Q: How does a binder cover a surface that mixes oily side chains with charged ones, when burying the first is favorable but burying the second without a partner is costly? That is the problem posed by this site on a cupin from Chloropicon.

The target, possibly one domain of the protein, is: MPPLEKQTFGQGDVKDFPKAQVVTNIHSNFRISKLTVQPGWKWSECIKPLAGTDSCQVAHCGVVTEGSMCVKMEDGTEQTFNAGDSFYIPPGHDGWVVGDTPMVGYEFATRSENVWNTDKKE

The starting nanobody is: EVQLVESGGGLVQAGESLRLSCAASGSTDLIYEIGWYRQPPGKQREGVAAIFLGYLEEYAESVKGRFAISKANAKNTVYLQMNSLRPEDTAVYYCKVIQYGKHYWGQGTQVTVSS

The predicted pose of the binder on its target:
Amino acid sequence: MPPLEKQTFGQGDVKDFPKAQVVTNIHSNFRISKLTVQPGWKWSECIKPLAGTDSCQVAHCGVVTEGSMCVKMEDGTEQTFNAGDSFYIPPGHDGWVVGDTPMVGYEFATRSENVWNTDKKE
Amino acid sequence: EVQLVESGGGLVQAGESLRLSCAASGSTDLIYEIGWYRQPPGKQREGVAAIFLGYLEEYAESVKGRFAISKANAKNTVYLQMNSLRPEDTAVYYCKVIQYGKHYWGQGTQVTVSS
Repeated sequence: MPPLEKQTFGQGDVKDFPKAQVVTNIHSNFRISKLTVQPGWKWSECIKPLAGTDSCQVAHCGVVTEGSMCVKMEDGTEQTFNAGDSFYIPPGHDGWVVGDTPMVGYEFATRSENVWNTDKKE
Repeated sequence: EVQLVESGGGLVQAGESLRLSCAASGSTDLIYEIGWYRQPPGKQREGVAAIFLGYLEEYAESVKGRFAISKANAKNTVYLQMNSLRPEDTAVYYCKVIQYGKHYWGQGTQVTVSS
């Protein structure tokens, strides 16, 4: 049984990307990631050059605590998430920060529940 | 340019474990995906486990709960811990990186699981 634990996000595993920062804390079998995403960030502009895919193929589950993010699915459906909203975003999307306020959100997963999108070949 | 070298393959009995290593060298900034694919005999190459954007771990359904991917930050090395191996896990295992839209593959390491 893992002990009672605390980890401040400022001391987590930090990854910097164009206009975005992700800090990850791992507790036992759980991953909690804080995303700070700047105005002007858009997946198709900032991450797509790294990925080489037409859209984001990673599922996300979490909450928005500050700012807003708009998500557009490949089928054209669109949703804006604001502070206080929880979300599940399936594979096959684009997303961008809305307005001039950074979006701050937290993504959660158990590390054993993520299922790879195996349609990606080569 | 990224160069990938796998190691750790071999012959084991069903139910045993192996750990694969992939050492990445060269220009390794802003890696989108680093992970493992496998090609079973007579079948197409399939994804096994990967880390996306340095934090998002994903697994094929058939290995979930048995395999674990991990990364050694100081050495640009990724590991695949394979537990409770089954004969259907027999394959050539390849390390793969995606960086700036380009795909890099290692030479592969053979894993054979006998019953």

A: It has to match both shape and chemistry, which we can examine by comparing each variant with the parent, the best design so far. All structures and effects on binding here are computed, not measured. Substitutions are always in the nanobody, and numbering runs sequentially along each chain, without an antibody scheme.

Q: What comes of changing glutamate 58 to lysine, in CDR2?

A: The modelled interface improves, and this variant becomes the parent. Glu58 rests against the target's Trp116. Lys58 keeps that contact, adds target Asn114 and Val115, and hydrogen-bonds to the backbone of target Gln57. Nearby, binder Glu57 gains a salt bridge to target Arg31, though binder Phe52 leaves Trp116. Lysine may suit this spot because its amine can donate a hydrogen bond to a backbone carbonyl, which a carboxylate cannot.

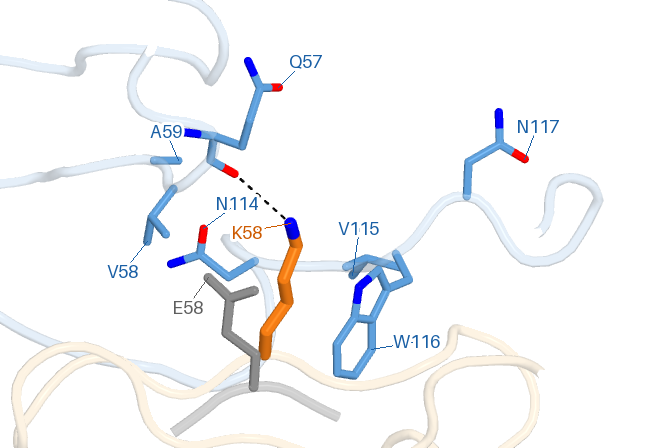
Glutamate 58 to lysine near target Gln57 and Trp116, with the old side chain gray, the new one orange and target residues blue. In every panel, a dashed line is a polar contact in that particular model; only those that persist from model to model count as bonds in the text.

Q: And tyrosine 32 to leucine, in CDR1?

A: It ranks far worse than the parent. Tyr32 lies against Ile47, Leu50 and Ala51, a hydrophobic patch on a helical part of the target. With leucine, the nanobody cannot be placed reliably, so there are no new contacts to read. Hydrophobicity alone seems insufficient here.

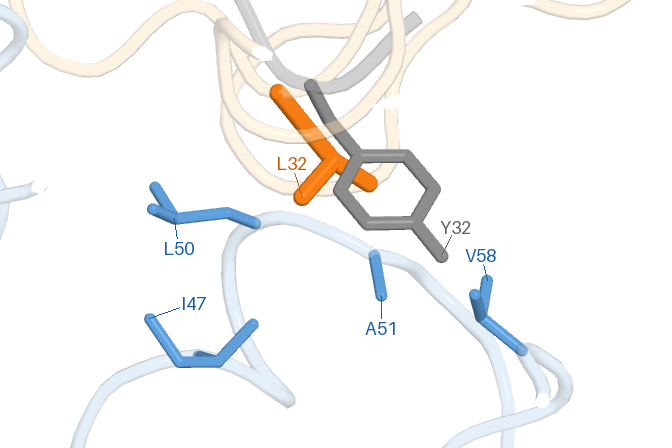
Tyrosine 32 to leucine, beside target Ile47, Leu50 and Ala51.

Q: What about three CDR2 substitutions together: alanine 50 to tryptophan, glutamate 57 to glutamine and lysine 58 to serine?

A: The combination is predicted to be very harmful. In the parent, Ala50 touches target Trp116, Glu57 pairs with target Arg31, and Lys58 reaches target Gln57 and Asn114 through Trp116. The variant has no trustworthy bound arrangement. Added bulk, a lost charge or a shortened side chain could each be responsible.

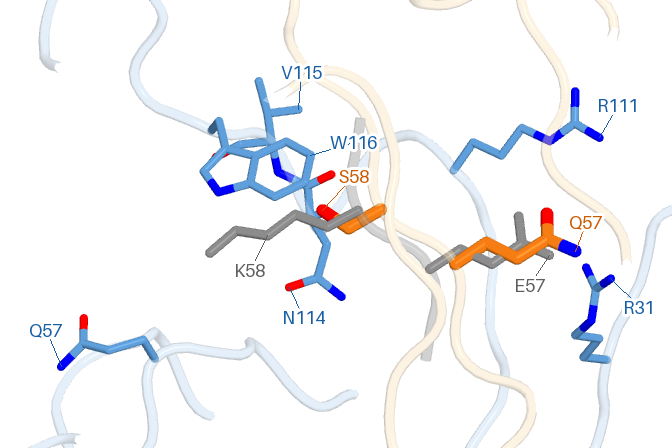
Glutamate 57 to glutamine and lysine 58 to serine, overlaid on the parent's pose near target Arg31, Gln57 and Trp116.

Q: How does leucine 56 to tryptophan fare, in the same loop?

A: It scores below the parent. Leu56 contacts the target's Val58 and His60, whereas Trp56 keeps only Val58. Binder Tyr55 gains a backbone hydrogen bond to target Arg31, apparently without compensating. The broad, rigid indole may fit this space poorly.

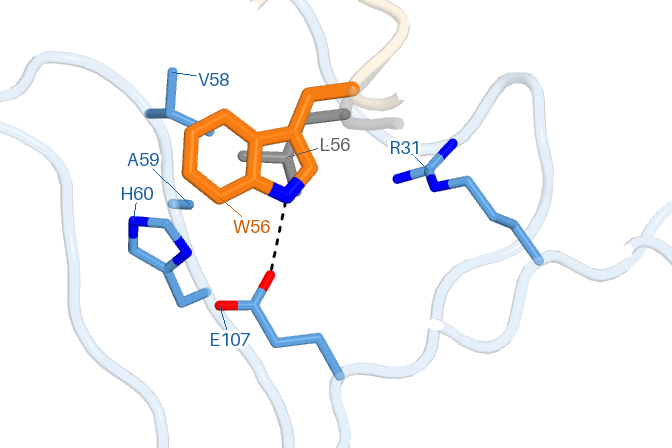
Leucine 56 to tryptophan, with target Val58, His60 and Glu107.

Q: Suppose phenylalanine 52 goes to isoleucine and leucine 56 to isoleucine in CDR2, with glutamine 99 to histidine in CDR3?

A: That variant ranks better, and all three substitutions carry forward. Ile52 only grazes target Val58, where Phe52 sits firmly against it. Ile56 keeps Val58 but not target His60, and position 99 hardly reaches target Leu50 before or after. Elsewhere, binder Tyr55 gains a backbone hydrogen bond to target Arg31, while binder Glu57 trades its salt bridge there for contact with target Arg111. These contacts do not explain the gain, and no single substitution can take the credit.

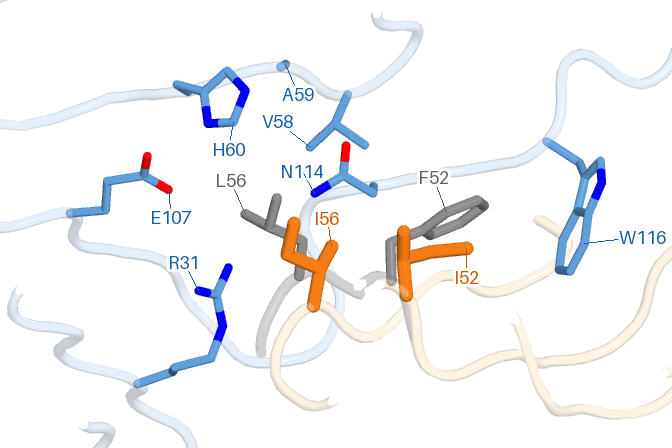
Leucine 56 to isoleucine and phenylalanine 52 to isoleucine, around target Val58 and His60.

Q: Staying in CDR2, what of isoleucine 56 to arginine with lysine 58 to glutamine?

A: Predicted binding is stronger, making this the new parent. Ile56 offers only nonpolar contact with target Val58. Arg56 retains that, hydrogen-bonds to the target's His60 and Ala59 backbone, and forms a salt bridge with its Glu107. Gln58 gives up lysine's contacts with target Asn114 through Trp116 and merely brushes target Gln57 and Val58, while binder Glu57 regains its salt bridge to target Arg31.

Arginine plausibly suits this mixed surface, with a hydrocarbon stem for the valine and a charged tip for the polar groups beyond. Still, the two substitutions arrive together, so their shares are unknown.

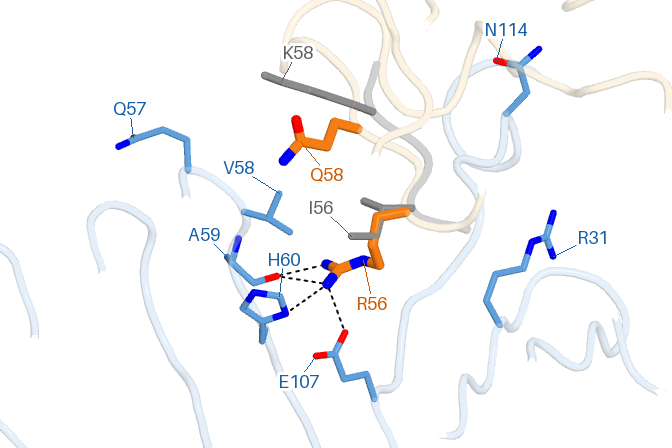
Isoleucine 56 to arginine and lysine 58 to glutamine, with target Val58, Ala59, His60 and Glu107.

Q: What happens with isoleucine 52 to alanine and glycine 54 to leucine in CDR2, plus tyrosine 100 to asparagine in CDR3?

A: The modelled interface deteriorates sharply. In this parent, Ile52 leans on target Val58, Tyr100 covers target Leu50, and Gly54 just skirts target Asp13 and Lys15. No dependable pose emerges for the variant. It shrinks two side chains that cover nonpolar surface and adds bulk where there may be little room, and any of these could matter.

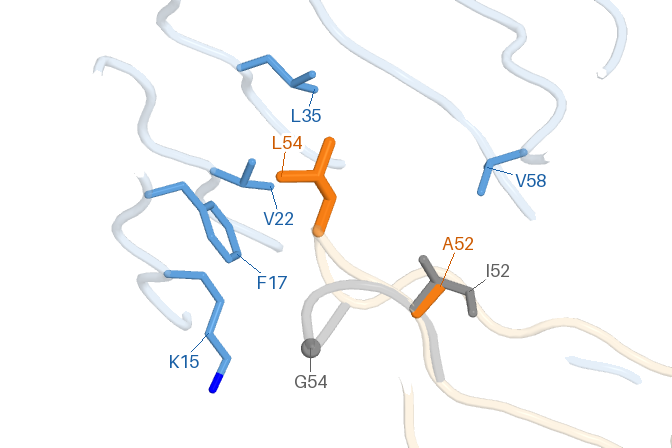
Glycine 54 to leucine and isoleucine 52 to alanine, superimposed on the parent's pose near target Lys15, Phe17 and Val58.

Q: And leucine 30 to asparagine and tyrosine 32 to leucine in CDR1, with isoleucine 52 to arginine in CDR2?

A: This scores far below the parent. Leu30 ordinarily touches target Phe17 and Leu50, Tyr32 covers the helical patch, and Ile52 meets target Val58. The variant's placement is too uncertain to describe. Polar groups are probably poor partners for these oily surfaces, but leucine at 32 is already very damaging alone in an earlier parent, so the other two cannot be judged.

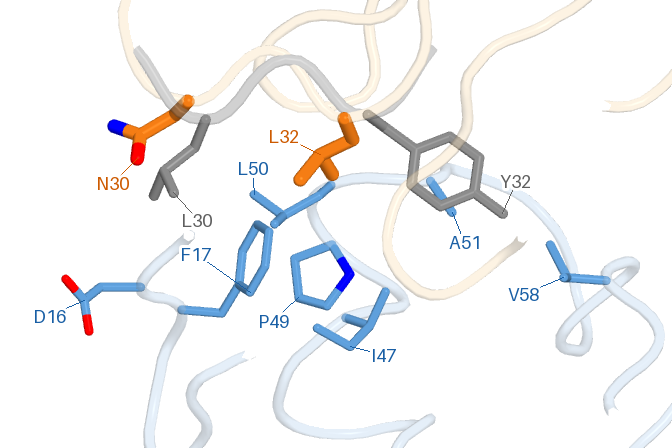
Tyrosine 32 to leucine and leucine 30 to asparagine, set on the parent's pose beside target Phe17, Ile47 and Leu50.

Q: What does tyrosine 100 to arginine do by itself?

A: Predicted binding is much weaker. The CDR3 tyrosine rests on target Leu50, while arginine makes only glancing contact with it and with target Pro49. A flat ring probably shields that leucine better than a flexible chain whose charged end prefers water.

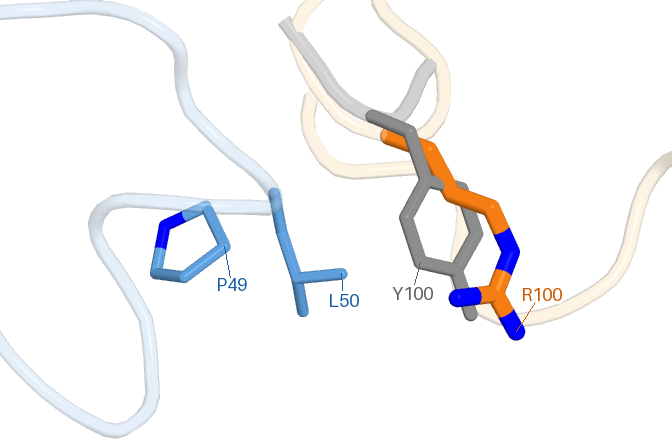
Tyrosine 100 to arginine, next to target Pro49 and Leu50.

Q: How about arginine 56 to proline, back in CDR2?

A: It ranks far worse. Arg56 engages the target's Val58, Ala59, His60 and Glu107, and with proline no convincing complex is found. Proline can supply neither the salt bridge nor the hydrogen bonds, and its ring restricts the backbone, so lost chemistry and a distorted loop are both plausible causes.

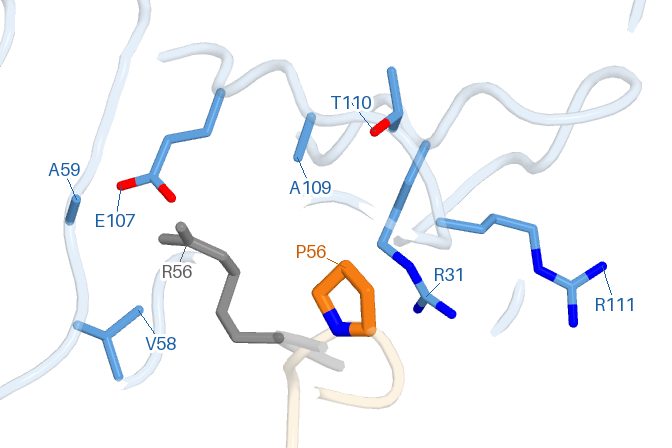
Arginine 56 to proline, among target Val58, Ala59 and Glu107.

Q: What if the substitution is tyrosine 32 to glycine?

A: That is predicted to be very harmful. Without a side chain, this CDR1 position loses target Ile47 and scarcely meets Leu50 and Ala51. Binder Gly101 also loses its backbone hydrogen bond to target Leu50, suggesting that the tyrosine helps seat CDR3 as well as covering the patch.

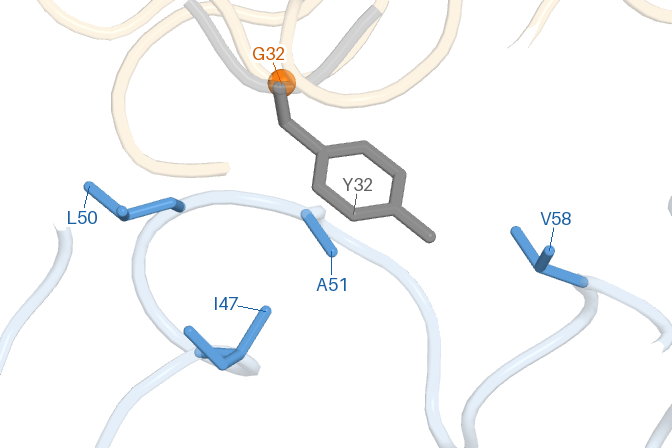
Tyrosine 32 to glycine, facing target Ile47, Leu50 and Ala51.

Q: And tyrosine 32 to methionine?

A: The variant scores far below the parent. Met32 keeps target Leu50 and Ala51 but exchanges Ile47 for Phe17. Binder Tyr55 picks up target Thr24, and binder Arg56 loses its hydrogen bond to target His60. Taken with leucine and glycine, this suggests that the patch favors tyrosine's shape and its reach to Ile47, although none of these variants separates the ring from its hydroxyl.

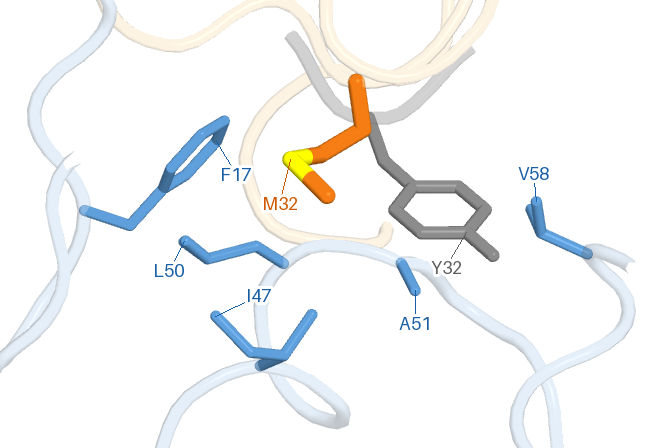
Tyrosine 32 to methionine, with target Phe17, Ile47, Leu50 and Ala51.

Q: What follows from tyrosine 55 to phenylalanine in CDR2, together with glycine 101 to proline in CDR3?

A: The modelled interface deteriorates greatly. Tyr55 lies on the target's strand residues Val22 and Ser33 and hydrogen-bonds to its Glu107, while Gly101 makes backbone-to-backbone hydrogen bonds with target Pro49 and Leu50. The variant cannot be positioned with confidence. Phenylalanine lacks the hydroxyl and proline lacks the backbone NH, so each removes a hydrogen-bond donor, and either could account for the result.

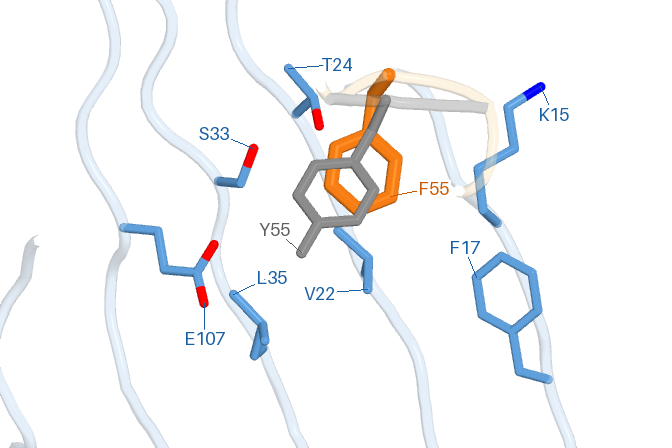
Tyrosine 55 to phenylalanine, overlaid on the parent's pose near target Val22, Ser33 and Glu107.

Q: How does tyrosine 55 to valine with tyrosine 100 to isoleucine compare?

A: Expected binding is far weaker. The parent's rings serve separate areas, Tyr55 at target Val22, Ser33 and Glu107, and Tyr100 at target Leu50. Where their replacements would sit is unresolved. Shorter, branched side chains may fail to span those gaps, and valine's cannot hydrogen-bond to the glutamate, but the two effects are not separable.

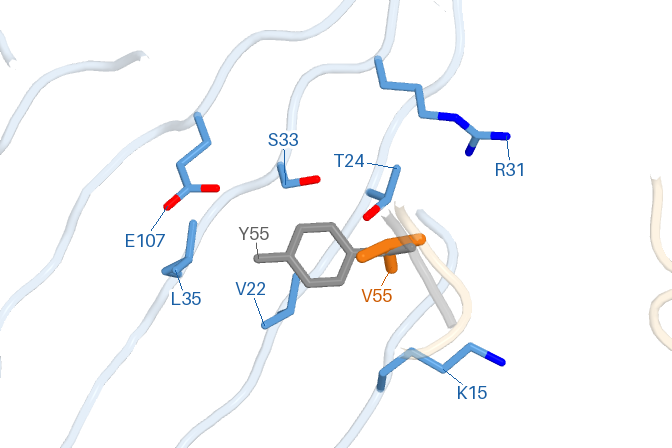
Tyrosine 55 to valine, beside target Val22, Ser33 and Glu107.

Q: What about glycine 101 to methionine alone?

A: It ranks far worse than the parent. Gly101 brings the CDR3 backbone close enough to bond with that of target Pro49 and Leu50, whereas methionine yields no reliable binding geometry. A side chain may obstruct that close approach, or the loop may need backbone angles that glycine adopts most easily.

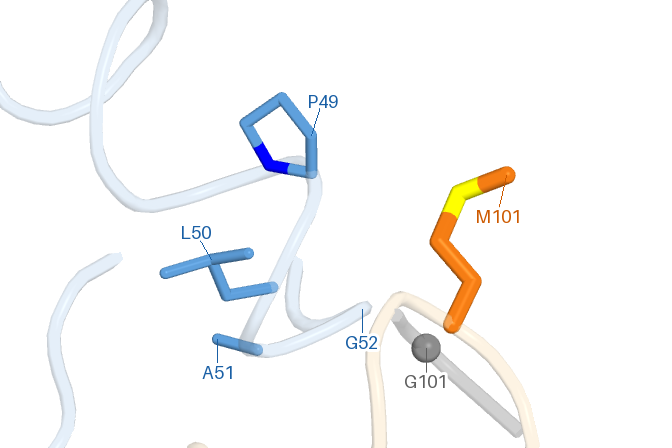
Glycine 101 to methionine, placed on the parent's pose by target Pro49, Leu50, Ala51 and Gly52.

Q: And tyrosine 55 to arginine, arginine 56 to glutamine and tyrosine 59 to arginine, all in CDR2?

A: Together they are predicted to be very harmful. Tyr55 and Arg56 both bond to target Glu107 in the parent, while Tyr59 lightly touches target Arg111. The variant gives no credible pose. Replacing both of the glutamate's partners may dismantle that network, and the new arginines might be repelled by target Arg31 and Arg111, but neither explanation is isolated.

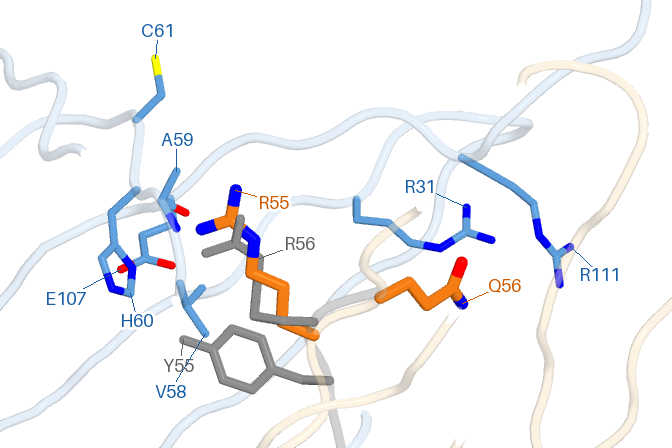
Tyrosine 55 to arginine and arginine 56 to glutamine, superimposed on the parent's pose near target Arg31, His60 and Glu107.

Q: Which design comes out best overall?

A: It is the parent carrying phenylalanine 52 to isoleucine, leucine 56 to arginine, glutamate 58 to glutamine and glutamine 99 to histidine. It ranks far better than the start, and its interface is predicted with confidence.

Its sequence is: EVQLVESGGGLVQAGESLRLSCAASGSTDLIYEIGWYRQPPGKQREGVAAIILGYREQYAESVKGRFAISKANAKNTVYLQMNSLRPEDTAVYYCKVIHYGKHYWGQGTQVTVSS

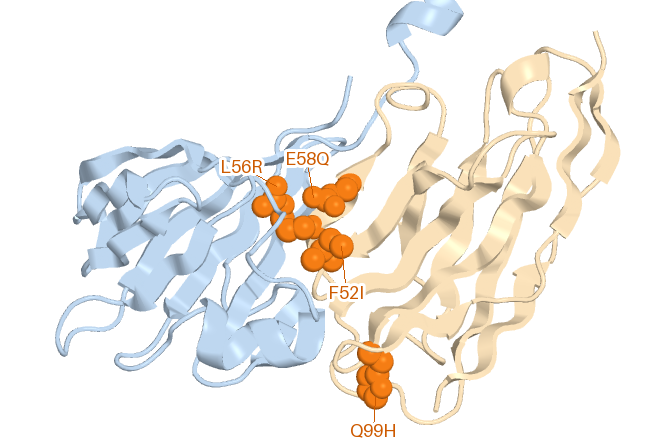
The whole final complex, with the target pale blue, the binder pale orange and side chains that differ from the start as orange spheres.

Q: So what does this target want from a binder?

A: The predictions favor hydrophobic cover over the target's Phe17, Ile47, Leu50 and Ala51. The binder's Tyr32 and Tyr100 supply rings there, and its Gly101 lets the two backbones bond. Binder Leu30 and Leu53 add to that cover, and Ile52 meets target Val58, though none of those three is tested alone.

On the polar side, the predictions favor binder Tyr55 and Arg56 converging on target Glu107, with an acidic binder Glu57 pairing with target Arg31 and Arg111. Binder positions 58 and 99 make little contact in the best design.

They disfavor smaller or nonaromatic replacements at binder position 32, arginine at 100, added bulk at 101, and proline or tryptophan at 56. Charge appears welcome where the target offers it a partner, and costly where it replaces a ring lying on an oily surface.